Antibody variants against an EthD domain-containing protein

Target, an EthD domain-containing protein: MFKLITLLKRRPGMTREAFRDHYESRHRLIGEKYLTGFADHYVRRYVEPLPGGGEPGHDVIMEIWLPDRARFEALMRRLAEPEAAAEIAEDEERLFDRAATLTFTVSEVASVMN

Starting antibody Fv: VH: QVQLQESGPGLVKPSETLSLTCTVSGVFDYRFAYHWVRQAPGKGLEWLGVIAIYGFKEYNTPFTSRLTISVDTSKNQFSLKLSSVTAADTAVYYCARGDSHPLDHWGQGTLVTVSS VL: EIVLTQSPDFQSVTPKEKVTITCRASQSIKKFLHWYQQKPDQSPKLLIKHASTLMSGIPSRFSGSGSGTDFTLTINSLEAEDAATYYCQQSKSFPLTFGQGTKLEIK

Folding the sequences together gives this model.
């Protein structure tokens, strides 16, 4: 399982409510269009600060899970197509502070809980 | 604040290989595509090709047999090799970054002259 | 491949006048059309992306419009520093292509 984690911040001047509404009503649909057939999971995790926790650096933890590296490379080729790249970037500019975006993969080690 | 800088020989003999490197300062990652564009003296802009750091590449049709674009992520560099050059390959060569393929950052360009 | 044809090839223009440059695509490119300015001995500079989105730091006298096959770059009140060659470029499909250029001179 190949897991991509992306940390996203809303663009300056946008409320959390407007950000979530746009993401789930518009940007999510663009994501589903290009991820269908490639990703096993596409999840947006909206950050909800704990009391006294301060202002978080990002508003969403977005996850895309792929079965293996071959499928990841195929997805990257699809996203590089000129029309796909343009559609995604255009909507990202309406929604995200793109300078704040961080993307990485993870290795997981899980505890057994009883 | 990304900056691109071309480097390589300014003079190449006919039939040899033109070789250029672009060094990227600042962000160099999967989100962007990295392009080569050239401009012959007094002429317009000609797109040569593109590479993404995951190995995706496309070349302009006339160059598919002579052009190689490569990337070295450990050095934040991408490179151009154009084989079997002639005087028609004399041009200013630009490297550029595409964010969704509009080319939003360009190097200063380097003149390469093909002459014996 | 998609051919972009600019009009005019050159134009001599009086300062403060409105200038219009057109770019016509051989097939629909939706809004995936971009405009560049190139001054003598300089690198091209992206002015407008996706037909109408003005890049940060570009003066508001520049604007772009159009979709499909017909696109326009407008300079509302030309300044002497706008003397340059202007190129359109499409990013709808590979290979990426440029128009032949439009040279503006100040008269």
């Amino acid at each position: 399982m190949f897991k991509l984690i992306t940390l996203l911040k809303r663009r300056p001047g946008m409320t959390r409510e407007a950000f979530r509404d746009h993401y789930e009503s518009r940007h999510r649909l663009i994501g589903e269009k290009y991820l269908t057939g490639f990703a096993d999971h596409y999840v947006r995790r909206y950050v909800e600060p704990l009391p006294g926790g301060g202002e978080p650096g990002h508003d969403v933890i977005m996850e895309i899970w792929l079965p293996d590296r071959a499928r990841f490379e195929a997805l990257m080729r699809r996203l590089a197509e000129p029309e796909a790249a343009a559609e995604i970037a255009e909507d990202e500019e309406r929604l995200f502070d793109r300078a704040a975006t961080l993307t990485f993969t993870v290795s997981e080690v899980a505890s057994v809980m009883n | 604040q990304v900056q691109l800088q071309e480097s390589g020989p300014g003079l190449v003999k006919p039939s040899e290989t033109l070789s250029l490197t672009c060094t990227v300062s600042g962000v160099f990652d999967y989100r962007f595509a990295y392009h080569w564009v050239r401009q012959a003296p007094g002429k317009g802009l000609e797109w040569l090709g593109v590479i993404a750091i995951y190995g995706f590449k496309e070349y302009n049709t006339p160059f598919t047999s002579r052009l190689t674009i490569s990337v070295d992520t450990s050095k934040n560099q991408f490179s151009l090799k154009l084989s079997s050059v002639t005087a028609a390959d004399t041009a200013v060569y630009y490297c550029a970054r595409g964010d969704s393929h509009p080319l939003d950052h360009w190097g200063q360009g380097t003149l390469v002259t093909v002459s014996s | 491949e998609i051919v972009l044809t600019q009009s005019p090839d050159f134009q001599s223009v009086t300062p403060k006048e409105k200038v219009t440059i057109t770019c016509r695509a051989s097939q629909s490119i939706k809004k995936f059309l971009h405009w560049y300015q190139q001054k003598p001995d300089q690198s091209p500079k992206l002015l407008i992306k996706h037909a109408s989105t003005l890049m940060s730091g570009i003066p508001s006298r520049f604007s772009g419009s159009g979709s499909g096959t017909d696109f326009t770059l407008t300079i509302n009140s030309l300044e002497a520093e706008d003397a340059a060659t202007y190129y359109c470029q499409q990013s709808k499909s590979f290979p990426l292509t440029f128009g032949q250029g439009t040279k503006l001179e100040i008269k």

The site is mostly helical, running from hydrophobic F72 and M76 past A80 and P82 to acidic E83, E90 and E93, with R98 and strand residue T103 alongside. Antibody residues are marked VH or VL, and unmarked residues are the target's. Numbering is sequential along each chain.

All structures and binding changes here are computed, not measured in the lab. Each variant is made from, and compared with, the best design so far, called the reference.

1. Problem: VH Y54 packs against F72 and M76, and VH F56 against R77 and A80. What follows from Y to K at position 54 and F to Y at position 56? Solution: Predicted affinity falls sharply, and no reliable pose emerges. A charge beside hydrophobic residues may be costly, but neither edit is tested alone.

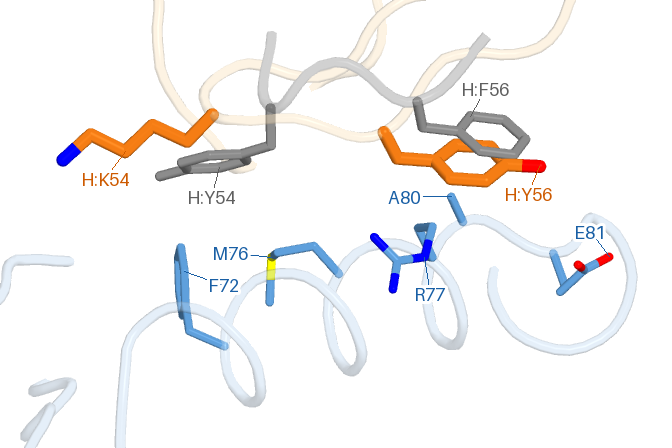
VH Y54 to K and F56 to Y near F72, M76, R77 and A80, with old side chains gray, new ones orange and target residues blue. In every panel, a dashed line is a polar contact in that particular model; only those that persist from model to model count as bonds in the text.

2. Problem: VH R31 hydrogen-bonds to the R98 backbone, while VL K31 pairs with E90 near like-charged R94. How do R to Y at VH position 31 and K to Y at VL position 31 fare? Solution: The variant ranks far lower, and its placement is uncertain. Lost polar contacts or added ring bulk could be responsible.

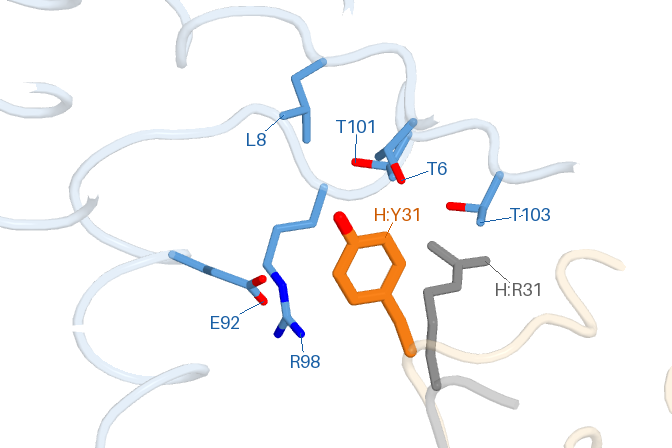
VH R31 to Y near E92, R98, T101 and T103.

3. Problem: VH R31 meets the R98 backbone, and VH Y54 covers F72 and M76. What if R to Y at position 31 accompanies Y to V at position 54? Solution: The pair is computed to be strongly unfavorable, with no dependable pose. Tyrosine at VH 31, shared with variant 2, is a suspect, though never isolated.

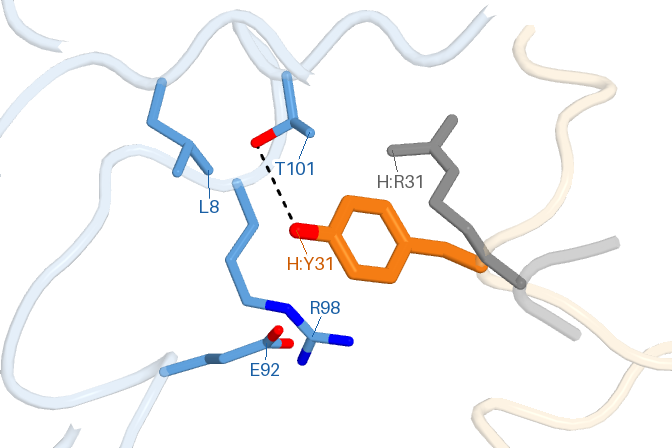
VH R31 to Y near L8, E92, R98 and T101.

4. Problem: VH A33, in CDR-H1, makes no lasting target contact. What does A to Y at position 33 do? Solution: Predicted affinity rises, and this variant becomes the reference. The tyrosine hydrogen-bonds to the L79 backbone and rests on A80, while VH D99 gains contact with A89. The ring probably spans a gap that alanine cannot.

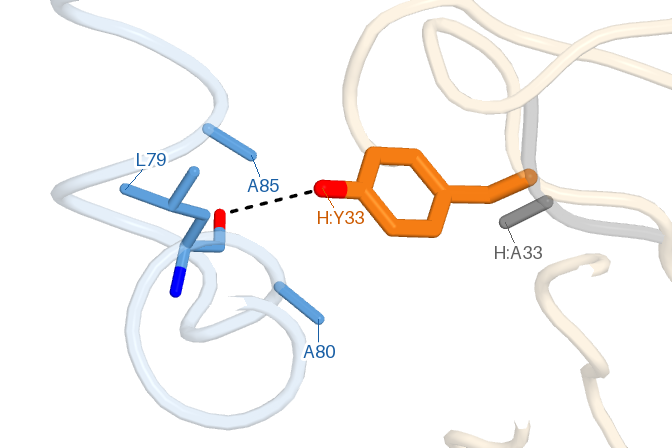
VH A33 to Y near L79, A80 and A85.

5. Problem: In CDR-L1, VL K30 forms a salt bridge with E83, and VL F32 lies against E83 and A86. What comes of K to R at position 30 and F to H at position 32? Solution: The variant is predicted to bind worse. Arginine keeps the bridge and VL K92 gains one to E83, but histidine only grazes E83 and A86. Weaker ring packing is the likelier cause.

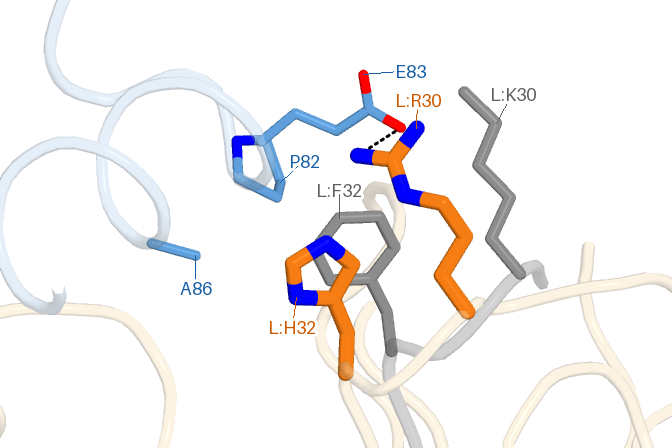
VL K30 to R and F32 to H near E83 and A86.

6. Problem: In CDR-H3, VH S100 contacts A85 and A86, while VH H101 touches P82 and hydrogen-bonds to the A80 backbone. How do S to A at position 100 and H to Y at position 101 compare? Solution: The ranking is about level, so the reference stays. Tyrosine keeps histidine's contacts and adds packing on A80, but alanine only brushes A85. VH Y33 loses its L79 bond and VH D99 its A89 contact, so gains and losses may cancel.

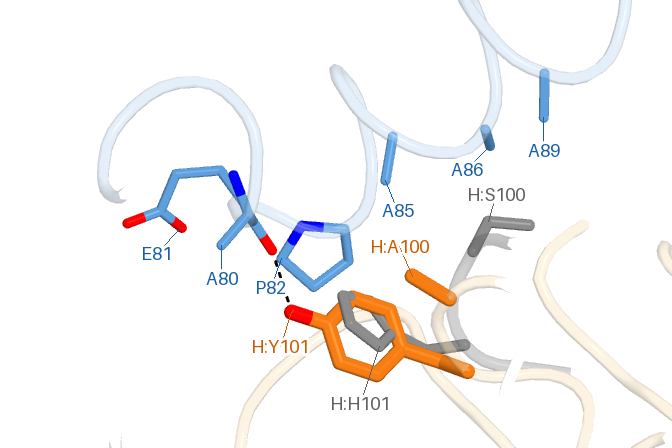
VH S100 to A and H101 to Y near A80, P82 and A85.

7. Problem: VH R31 bonds to the R98 backbone and now also touches T101. What is the effect of R to S at position 31? Solution: Predicted affinity is essentially unchanged, and the edit is not kept. Serine makes no stable contact, and VH Y30 loses a hydrogen bond to T103, suggesting that these interactions contribute little.

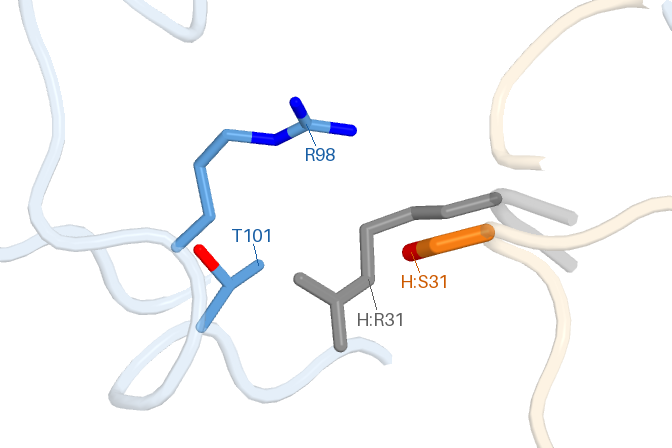
VH R31 to S near R98 and T101.

8. Problem: VL S91, in CDR-L3, lightly touches P82. What happens with S to H at position 91? Solution: The variant ranks lower. Histidine packs against P82, VH Y30 reaches F72 and VL K92 pairs with E83. However, VH H101 loses P82, VH Y33 its L79 bond and VH D99 its A89 contact. The larger residue may displace the VH loops.

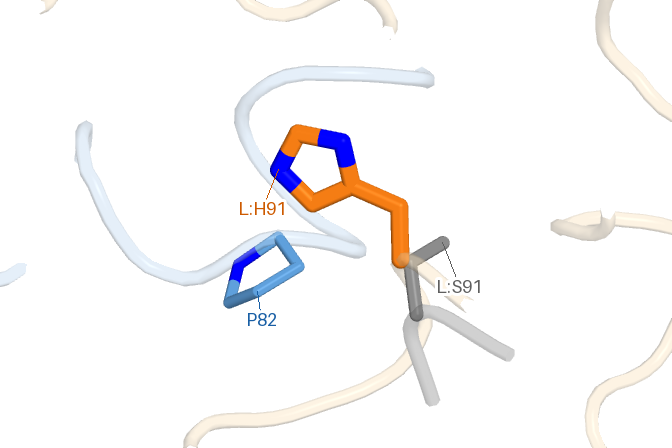
VL S91 to H near P82.

9. Problem: VH R31 contacts R98 and T101, and VH Y54 contacts F72 and M76. Where do R to T at position 31 and Y to T at position 54 rank? Solution: They roughly tie with the reference, which stays. VH T31 skims R98, and VH T54 retains only M76. A ring at this CDR-H2 position appears dispensable.

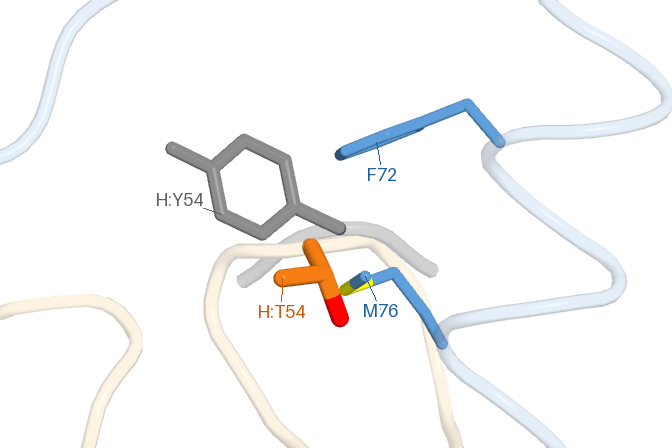
VH Y54 to T near F72 and M76.

10. Problem: VL M55, in CDR-L2, has no persistent target contact. Does M to L at position 55 matter? Solution: The edit is computed to be about neutral and is not retained. Although VH Y30 loses its T103 bond, leucine also stays off the target, which probably explains the tolerance.

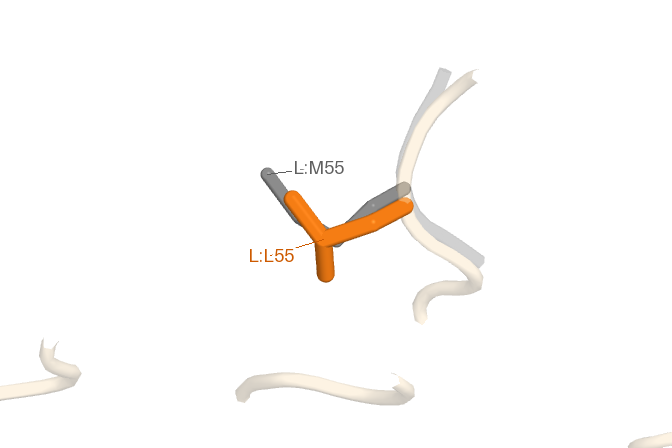
VL M55 to L, with no target residue close enough to draw.

11. Problem: VH Y54 lies on F72 and M76. VH D99 touches A89 and forms a salt bridge with R98, near like-charged E93. What results from Y to V at position 54 and D to S at position 99? Solution: Predicted affinity falls. Valine keeps only M76, serine scarcely reaches R98, and VH Y30 loses its T103 bond. Reduced contact at either edited position could contribute.

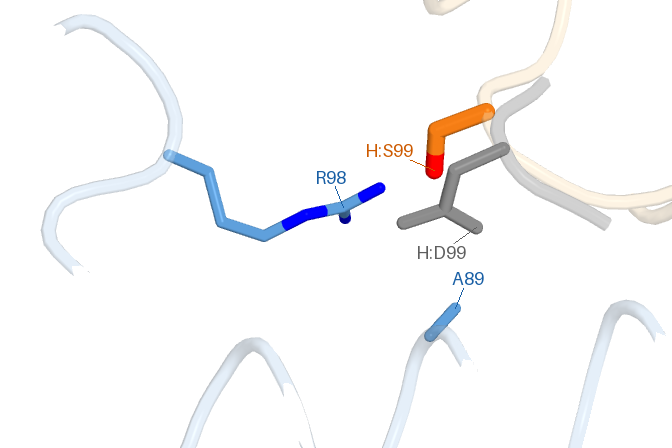
VH D99 to S near A89 and R98.

12. Problem: VH Y33 bonds to the L79 backbone and rests on A80. How does Y to N at position 33 fare? Solution: This edit is computed to be unfavorable. Asparagine holds no target contact, and VH D99 loses A89. As with alanine, the side chain seems too short.

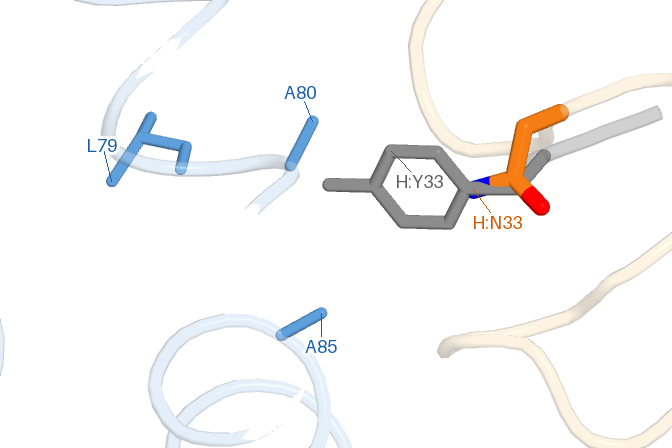
VH Y33 to N near L79, A80 and A85.

13. Problem: VH D99 contacts A89 and R98 near E93, while VH H101 meets A80 and P82. What do D to A at position 99 and H to Y at position 101 do? Solution: The variant is predicted to bind better and becomes the reference. Alanine only grazes A85, A89 and R98, while tyrosine keeps the A80 backbone bond and covers A80, P82 and A85. E90 gains a salt bridge from VL K49 and packing from VL H50. Broader packing and less repulsion from E93 may together outweigh the lost R98 bridge.

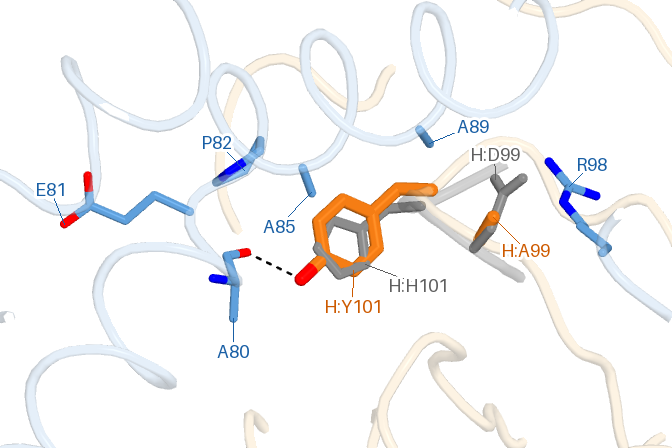
VH D99 to A and H101 to Y near A80, P82, A85 and R98.

14. Problem: VH S100 sits against A85. What follows from S to L at position 100? Solution: Predicted affinity falls steeply. Leucine contacts A85 and A89, but VH Y101 loses A85, VH R31 loses T101 and VL K49 loses its E90 bridge. The bulk probably pries apart a close fit against the helix.

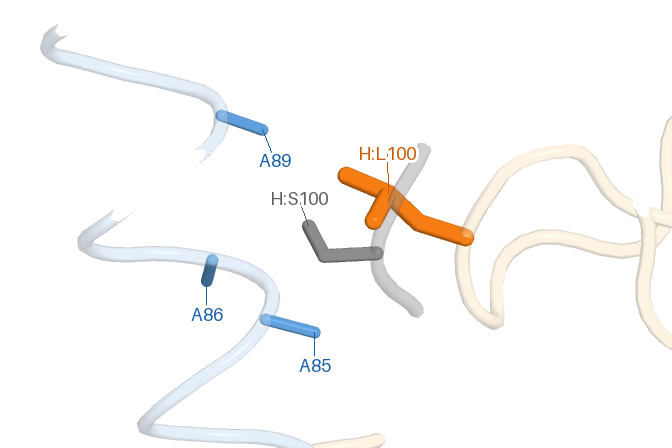
VH S100 to L near A85, A86 and A89.

15. Problem: VH R31 rests on T101, and VL S93 just reaches P82. How do R to H at VH position 31 and S to E at VL position 93 compare? Solution: The variant ranks higher and becomes the reference. Both new residues keep the old contacts, and VH F32 gains packing on R98. CDR-H1 may settle more closely, but the contacts do not show which edit helps.

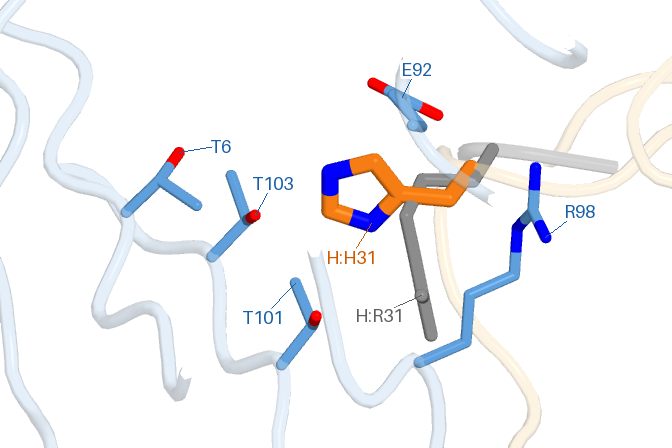
VH R31 to H near R98, T101 and T103.

Variant 15 is the best overall and ranks far higher than the start. It carries VH H31, Y33, A99 and Y101, plus VL E93.

Final design: VH: QVQLQESGPGLVKPSETLSLTCTVSGVFDYHFYYHWVRQAPGKGLEWLGVIAIYGFKEYNTPFTSRLTISVDTSKNQFSLKLSSVTAADTAVYYCARGASYPLDHWGQGTLVTVSS VL: EIVLTQSPDFQSVTPKEKVTITCRASQSIKKFLHWYQQKPDQSPKLLIKHASTLMSGIPSRFSGSGSGTDFTLTINSLEAEDAATYYCQQSKEFPLTFGQGTKLEIK

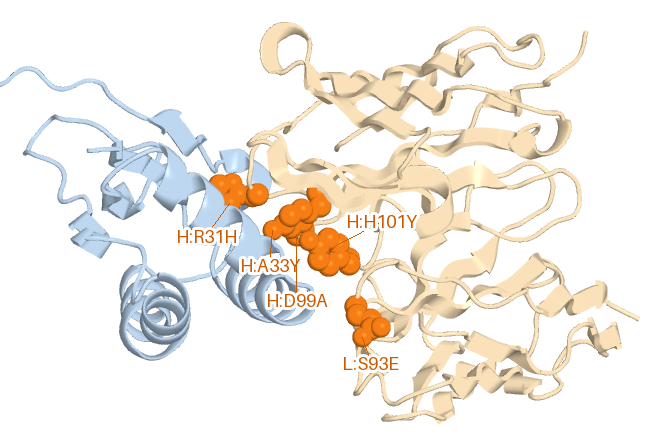
The final complex, with the target pale blue, the antibody pale orange and side chains that differ from the start as orange spheres.

The predictions favor aromatic side chains over the helical surface from A80 to A86: tyrosine at VH 33, tyrosine at VH 101 paired with alanine at VH 99, and phenylalanine at VL 32. Around them, VH Y30, Y54 and F56 cover M76, F72 and R77, and VL F94 meets P82. Lysines at VL 30 and 49 complement E83, E90 and E93.

VH 31 accepts serine, threonine or histidine, whereas both variants with tyrosine there rank far lower. The predictions also favor keeping VH 100 and VL 91 small, avoiding short side chains at VH 33 and, more tentatively, keeping positive charge away from VH 54.